User: How can a small protein hold on to a site made mostly of loops, where tryptophans lie among charged side chains? The target is the CBM20 domain of amylopullulanase from Thermoanaerobacterium thermosulfurigenes, and the binder is a 68-residue minibinder.

Target: KPDVVPIKVIFNVTVPDYTPDAVNLAGTFPNATWDPSAQQMTKIDNNTYSITLTLDEGTQIEYKYARGSWDKVEKDEYGNEFASNRKVTIVNQGNNEMTINDTVYRWRD

Starting binder: MVDLDELSEEETEEFIEASAETAADFPGPDAKNPMQNYMAKNGVNPDDYDTYEDQIEDALEEVRRRRQ

Modelled complex:
Amino acid sequence: KPDVVPIKVIFNVTVPDYTPDAVNLAGTFPNATWDPSAQQMTKIDNNTYSITLTLDEGTQIEYKYARGSWDKVEKDEYGNEFASNRKVTIVNQGNNEMTINDTVYRWRD
Amino acid sequence: MVDLDELSEEETEEFIEASAETAADFPGPDAKNPMQNYMAKNGVNPDDYDTYEDQIEDALEEVRRRRQ
Repeated sequence: KPDVVPIKVIFNVTVPDYTPDAVNLAGTFPNATWDPSAQQMTKIDNNTYSITLTLDEGTQIEYKYARGSWDKVEKDEYGNEFASNRKVTIVNQGNNEMTINDTVYRWRD
Repeated sequence: MVDLDELSEEETEEFIEASAETAADFPGPDAKNPMQNYMAKNGVNPDDYDTYEDQIEDALEEVRRRRQ
């Protein structure tokens, strides 16, 4: 049986100053697959939000940031739709932890 | 959770059309994640989006055409 190592994965996202409250993490998460409202992040600074999830080492996830609906999903820094989702493979950056730091430049609405 | 190939052809077509109704307002590739969310909420494997991509794109075009 392969060993499964659970990793405490901290997602931090910096958003535009004008961003209303309620930033969510949507992605290939089993309990809330691509749900733009189910995984609400906690505001930790004026324009920074965070959520911590436990994910198995070696898992590849795809995700986007959204503000409760797909009408309010992130866009790239030029305001265009993404060609693909954000992708990351979960790795142990020490102490069974991983930190992901992202920036949302614009929202669809 | 089920895969769409576990359904009849008629059930699969009906499901794909229903999911397209939820996502047709999003342009092109922006419709994918909303449809995967719909699949998951209805107990359908979201990976089936890729398996049925041609049928899904046809359904999206038809819904968009009907809404014109």

Expert: It has to cover aromatic rings while accommodating the polar groups around them. Every structure and binding outcome here is computed, not measured.

In the starting model, binder Phe26, Asn33 and Pro34 meet target Trp70, while binder Asn33, Gln36 and Asn37 meet target Trp34. Binder Asp30 forms salt bridges with target Lys75 and Arg108. Each step mutates the working design, meaning the best binder so far.

User: What happens with Asp5Ser, Asp25Glu and Met35Gln?

Expert: Together they are predicted to weaken binding greatly. Binder Asp5, in a loop, and Met35, in helix 2, have no lasting target contact, and loop residue Asp25 only grazes target Arg108. The mutant cannot be placed reliably, and these contacts do not explain why.

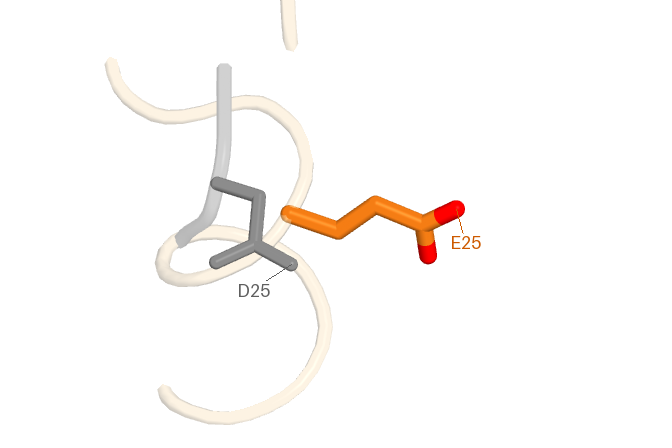
Asp25Glu after superposition, with the old side chain gray and the new orange; target residues, blue in close-ups, are too distant to appear. These views use one predicted model apiece and draw its polar contacts as dashes; some don't hold up in repeat predictions, and the text doesn't count them.

User: And Asp25Glu with Phe26Val and Asn37Met?

Expert: This step is predicted to be very damaging, and leaves the pose uncertain. Binder Phe26 originally reaches from its loop to target Trp70, Asp71 and Arg108, while binder Asn37 hydrogen-bonds to the backbone of target Thr33 and Trp34. Losing either the ring or the amide could be costly.

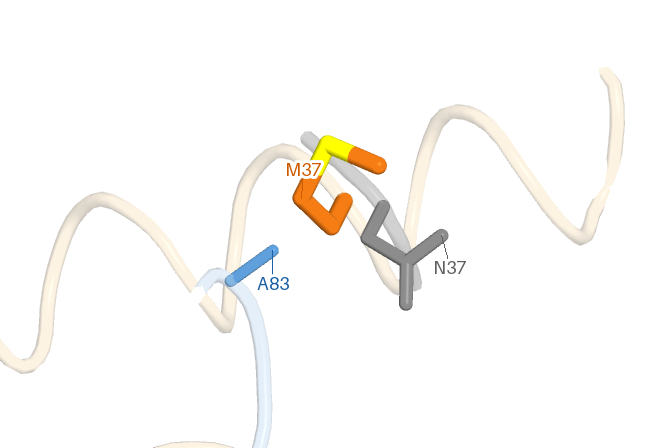
Asn37Met beside target Ala83, with the old binder superimposed on the new pose.

User: What about Asn37Tyr alone?

Expert: It is predicted to weaken binding sharply. No dependable pose emerges, but a bulky phenol at this helix 2 position probably cannot reproduce the small amide's hydrogen bonds to the target backbone.

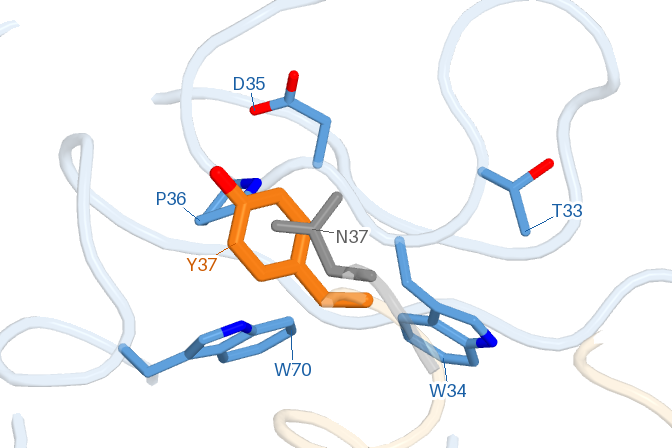
Asn37Tyr with target Thr33, Trp34, Asp35 and Trp70.

User: How do Phe26Trp, Pro34Tyr and Pro46Thr fare?

Expert: The set is predicted to be highly damaging. Binder Phe26 and Pro34 both rest against target Trp70, so larger rings may crowd it. Binder Pro46, in helix 3, originally touches target Thr33. The new contacts are unresolved, and no single mutation can be blamed.

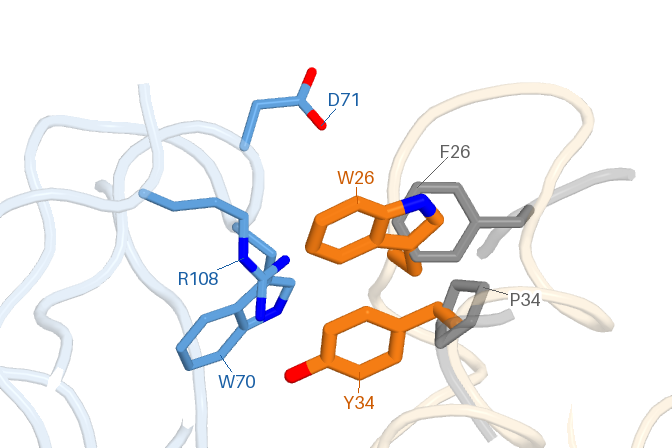
Phe26Trp and Pro34Tyr after superposition, near target Trp70, Asp71 and Arg108.

User: What does Asn37Gln do?

Expert: It is predicted to weaken binding greatly, with no trustworthy placement. Glutamine keeps the amide and adds just one methylene. Taken with the tyrosine result, this suggests that bonding to the target backbone depends on asparagine's exact reach.

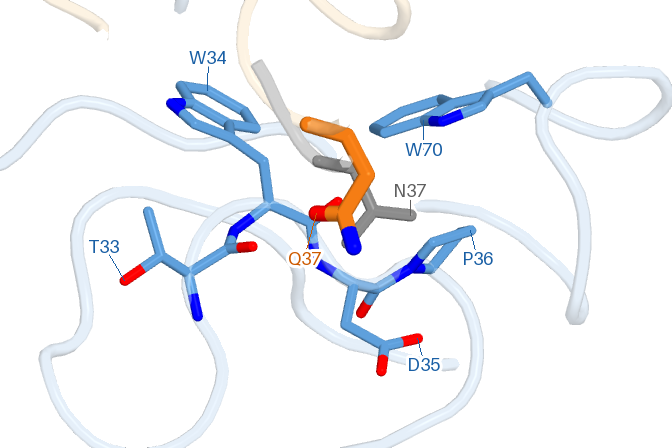
Asn37Gln with target Thr33, Trp34, Asp35 and Trp70.

User: And Asp30Tyr, Asn33Trp and Ala40Gln?

Expert: These helix 2 mutations are predicted to be severely damaging. They remove binder Asp30's charge, replace the Asn33 amide that bonds to target Lys64, and enlarge the alanine beside target Thr33. Lost polar pairing and crowding are both plausible, though the mutant's position is too uncertain to tell.

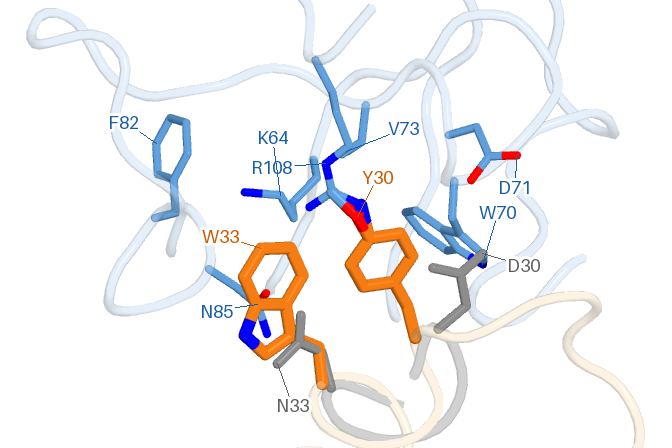
Asp30Tyr and Asn33Trp after superposition, near target Lys64, Trp70, Asn85 and Arg108.

User: What about Asp25Lys, Pro27Arg and Asn33Tyr?

Expert: Binding is predicted to weaken greatly, and no clear pose remains. Binder loop residues Asp25 and Pro27 originally skim target Arg108, so positive charges there might repel it. Tyrosine may also be too large for binder Asn33's place against both target tryptophans.

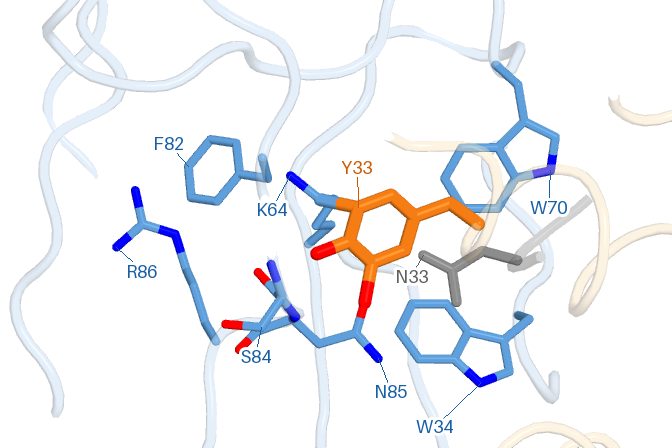
Asn33Tyr with target Trp34, Lys64, Trp70 and Asn85.

User: How about Pro34Leu, Gln36Gly and Asn37Gln?

Expert: The combination is predicted to be very damaging, with unresolved contacts. Glycine removes a side chain that touches and hydrogen-bonds to target Trp34, and may loosen helix 2. Asn37Gln is already very damaging alone, so this says little about leucine beside target Trp70.

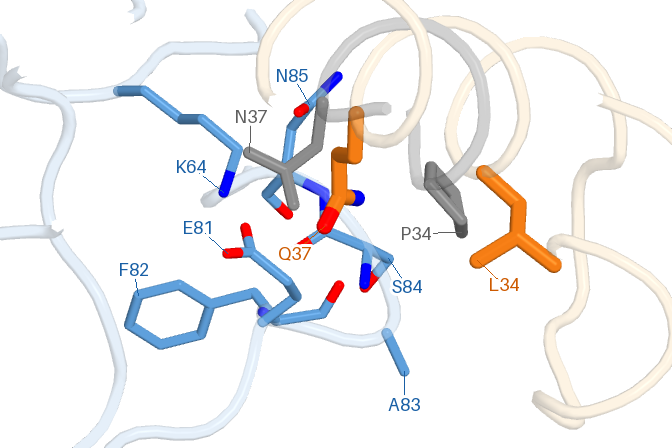
Asn37Gln and Pro34Leu after superposition, near target Lys64, Glu81, Phe82 and Asn85.

User: What does Pro34Val do?

Expert: It is predicted to strengthen binding, and joins the working design. Valine lies against target Trp70 as proline does, but may fit the ring better, and its backbone NH may suit helix 2.

Nearby contacts shift too. Binder Pro27 gains target Glu81 and Arg108, and binder Pro29 moves from target Glu81 to Ala83. Binder Phe26 loses target Arg108, and binder Asp30 loses its bridge to target Lys75. The benefit could come from this wider adjustment.

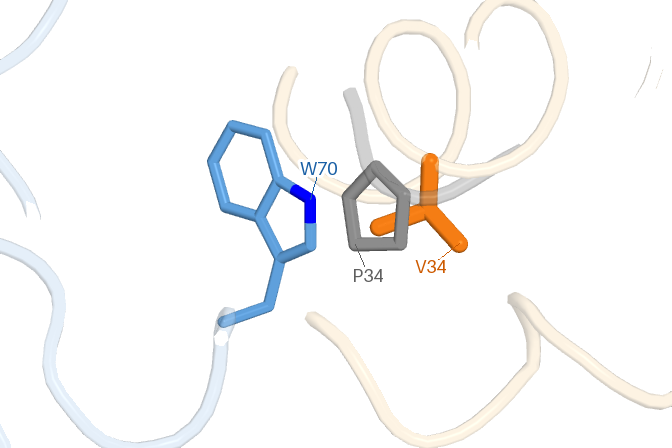
Pro34Val beside target Trp70.

User: And Asp30Ile, Asn33Asp and Gln36Pro?

Expert: This step is predicted to be highly damaging, and gives no credible pose. In the working design, binder Asp30 pairs with target Lys64 and Arg108, and binder Asn33 hydrogen-bonds to target Asn85. The mutations remove the first residue's charge, add one beside the tryptophans, and put a potentially helix-breaking proline next to target Trp34. Any of these could contribute.

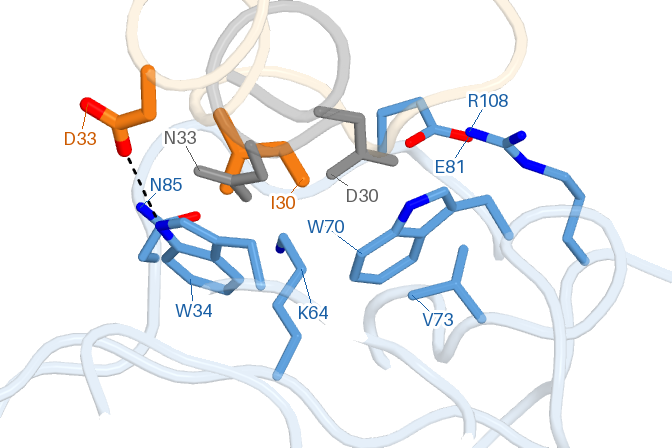
Asp30Ile and Asn33Asp with target Trp34, Lys64, Trp70, Asn85 and Arg108.

User: What about Asn33Ser alone?

Expert: It is predicted to weaken binding, so asparagine stays. Serine still touches target Trp34 and Trp70 but loses the hydrogen bond to target Asn85, probably because it is shorter. Elsewhere, target Arg108 trades binder Pro27 for Asp25 and Phe26, and binder Pro29 leaves target Ala83 and Ser84.

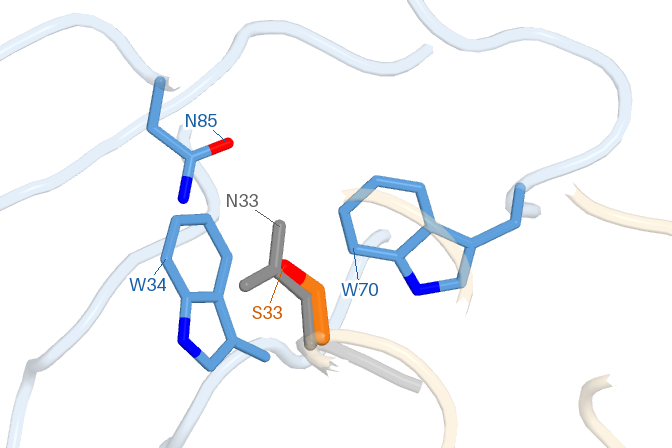
Asn33Ser with target Trp34, Trp70 and Asn85.

User: How do Ser19Ala, Gln36Leu and Asp48Ser fare?

Expert: They are predicted to be slightly advantageous, and all three are carried forward. Leucine keeps glutamine's contact with target Trp34, offering a nonpolar surface that may suit the ring. Binder positions 19 and 48, in helices 1 and 3, stay off the interface, and binder Pro46 loses target Thr33. Leucine is a plausible contributor, but its effect is not isolated.

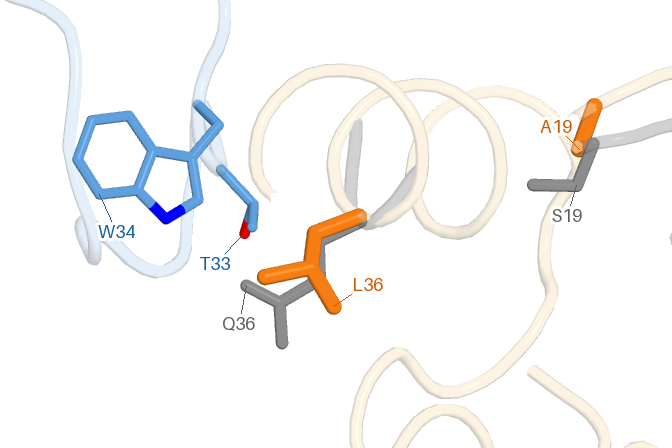
Gln36Leu and Ser19Ala, with target Thr33 and Trp34.

User: What happens with Asp5Ser, Met35Gln and Met39Phe?

Expert: These are predicted to be tolerated, with essentially no change, and are not kept. None of these positions holds a target contact before or after. Binder Asn37 regains a hydrogen bond to the backbone of target Trp34, and binder Pro46 returns to target Thr33, without net benefit.

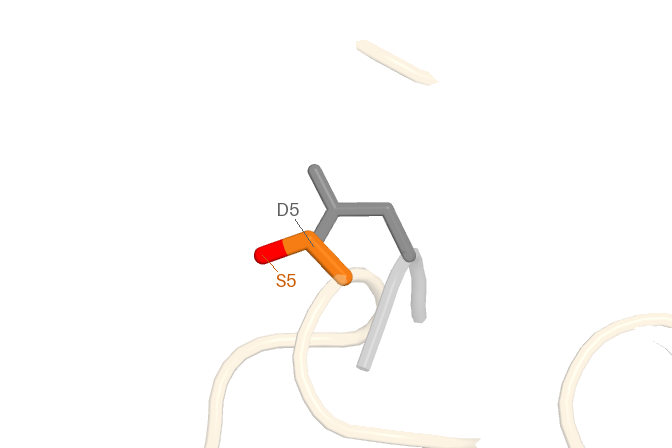
Asp5Ser, with no target residue close enough to draw.

User: And Phe26Tyr, Pro29Ser and Val34Ile?

Expert: The trio is predicted to weaken binding greatly, leaving the placement uncertain. Both mutated binder residues that touch target Trp70 grow a little, while serine replaces the rigid proline against target Ala83. A tight fit or a need for rigidity could explain it.

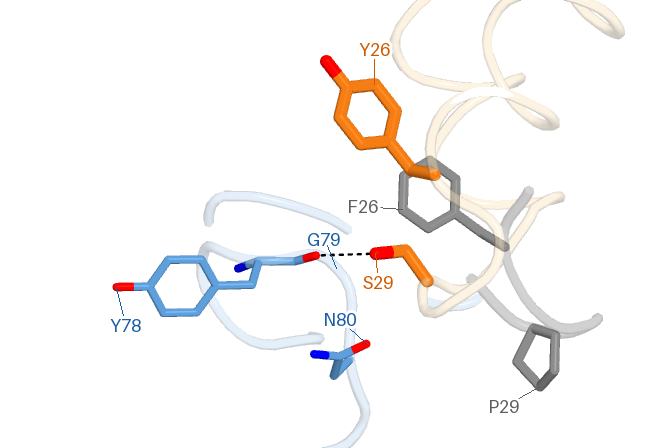
Pro29Ser and Phe26Tyr after superposition, near target Tyr78, Gly79 and Asn80.

User: What about Phe26His, Asp30Pro and Asn37Glu?

Expert: They are predicted to be severely damaging, with no reliable new contacts. Histidine is more polar than the phenylalanine against target Trp70, and proline cannot form salt bridges with target Lys64 and Arg108. Glutamate's charged side chain cannot donate a hydrogen bond to the backbone of target Thr33. Each is a possible cause.

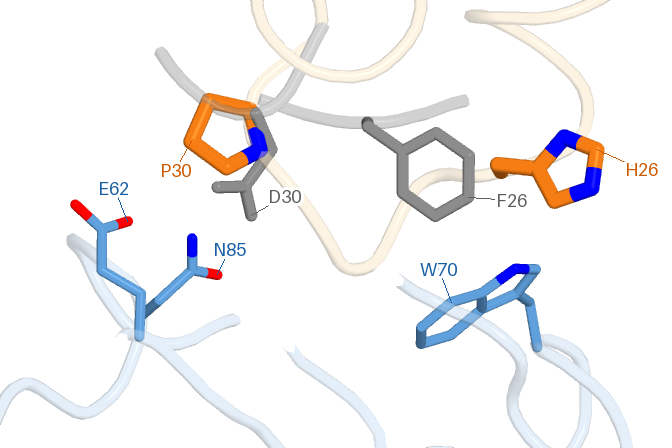
Asp30Pro and Phe26His after superposition, near target Glu62, Trp70 and Asn85.

User: What does Asp25Glu do alone?

Expert: It is predicted to be tolerated, with binding about level, so the working design stays. The aspartate has no stable contact here, whereas the longer glutamate approaches the like-charged target Asp71 at no evident cost. All three mutations from the first step have now appeared in tolerated variants, so their earlier effect may depend on the combination or the surrounding sequence.

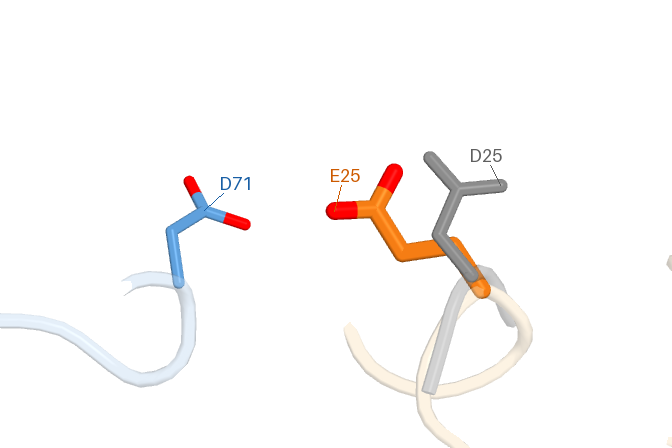
Asp25Glu beside target Asp71.

User: How about Phe26Tyr, Asp30Ile and Asn33Ser?

Expert: Binding is predicted to weaken greatly. Tyrosine keeps target Trp70 but loses Asp71. Isoleucine touches target Trp70, Val73 and Arg108 without aspartate's salt bridges, and serine again lacks the bond to target Asn85. Binder Pro29 gains target Phe82. Nonpolar contact apparently fails to replace the polar links, though only Asn33Ser has a separate result.

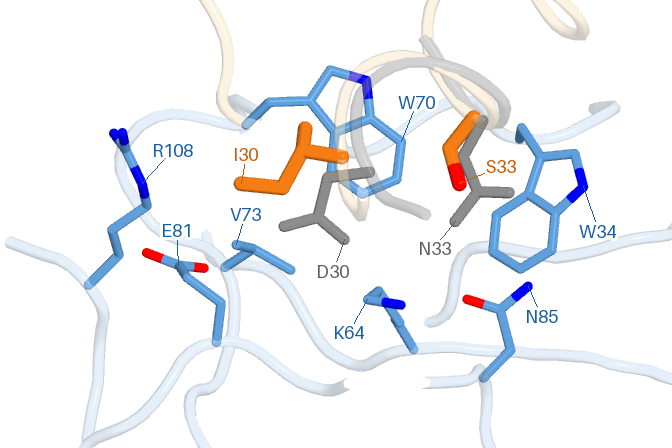
Asp30Ile and Asn33Ser with target Lys64, Trp70, Val73, Asn85 and Arg108.

User: And Asp25Glu, Met39Phe and Glu57Leu?

Expert: This step is predicted to be advantageous, and all three enter the working design. Binder Glu25 again approaches target Asp71, while binder positions 39 and 57, in helices 2 and 3, make no persistent target contact before or after. The contacts do not explain the gain. Glu57Leu is the only new mutation, but it never appears alone.

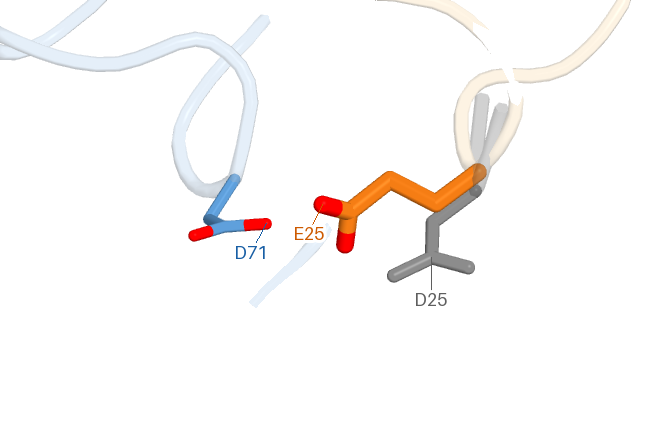
Asp25Glu near target Asp71.

User: Which design comes out best overall?

Expert: The one carrying Ser19Ala, Asp25Glu, Pro34Val, Gln36Leu, Met39Phe, Asp48Ser and Glu57Leu. It is predicted to bind far better than the starting binder, with moderate confidence in the modelled interface.

Final binder: MVDLDELSEEETEEFIEAAAETAAEFPGPDAKNVMLNYFAKNGVNPDSYDTYEDQILDALEEVRRRRQ

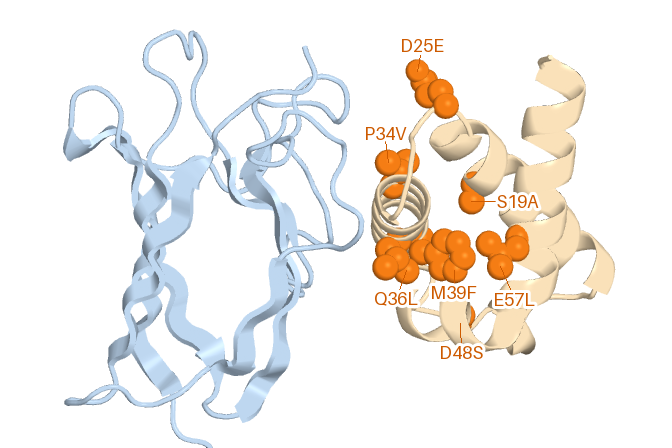
The whole final complex, with the target pale blue, the binder pale orange and side chains that differ from the start as orange spheres.

User: What does this target want from a binder?

Expert: The predictions favor helix 2 and its preceding loop covering the target's two tryptophans. Binder Phe26 and Val34 cover target Trp70, with valine preferred over proline. Binder Leu36 lies against target Trp34, though glutamine also serves. At the edges, binder Pro27 meets target Glu81 and Arg108, binder Pro29 meets target Ala83 and Ser84, and binder Ala40 meets target Thr33.

Among these, the predictions favor short polar side chains: binder Asp30 for target Lys64 and Arg108, binder Asn33 for target Asn85, and binder Asn37 for the backbone of target Thr33. Single mutations support both asparagines, while the case for Phe26 and Asp30 rests on contacts and combined mutations.

They argue against lengthening binder Asn37 or shortening Asn33 and, less directly, against removing Asp30's charge or placing large aromatic residues at binder positions 33 and 34.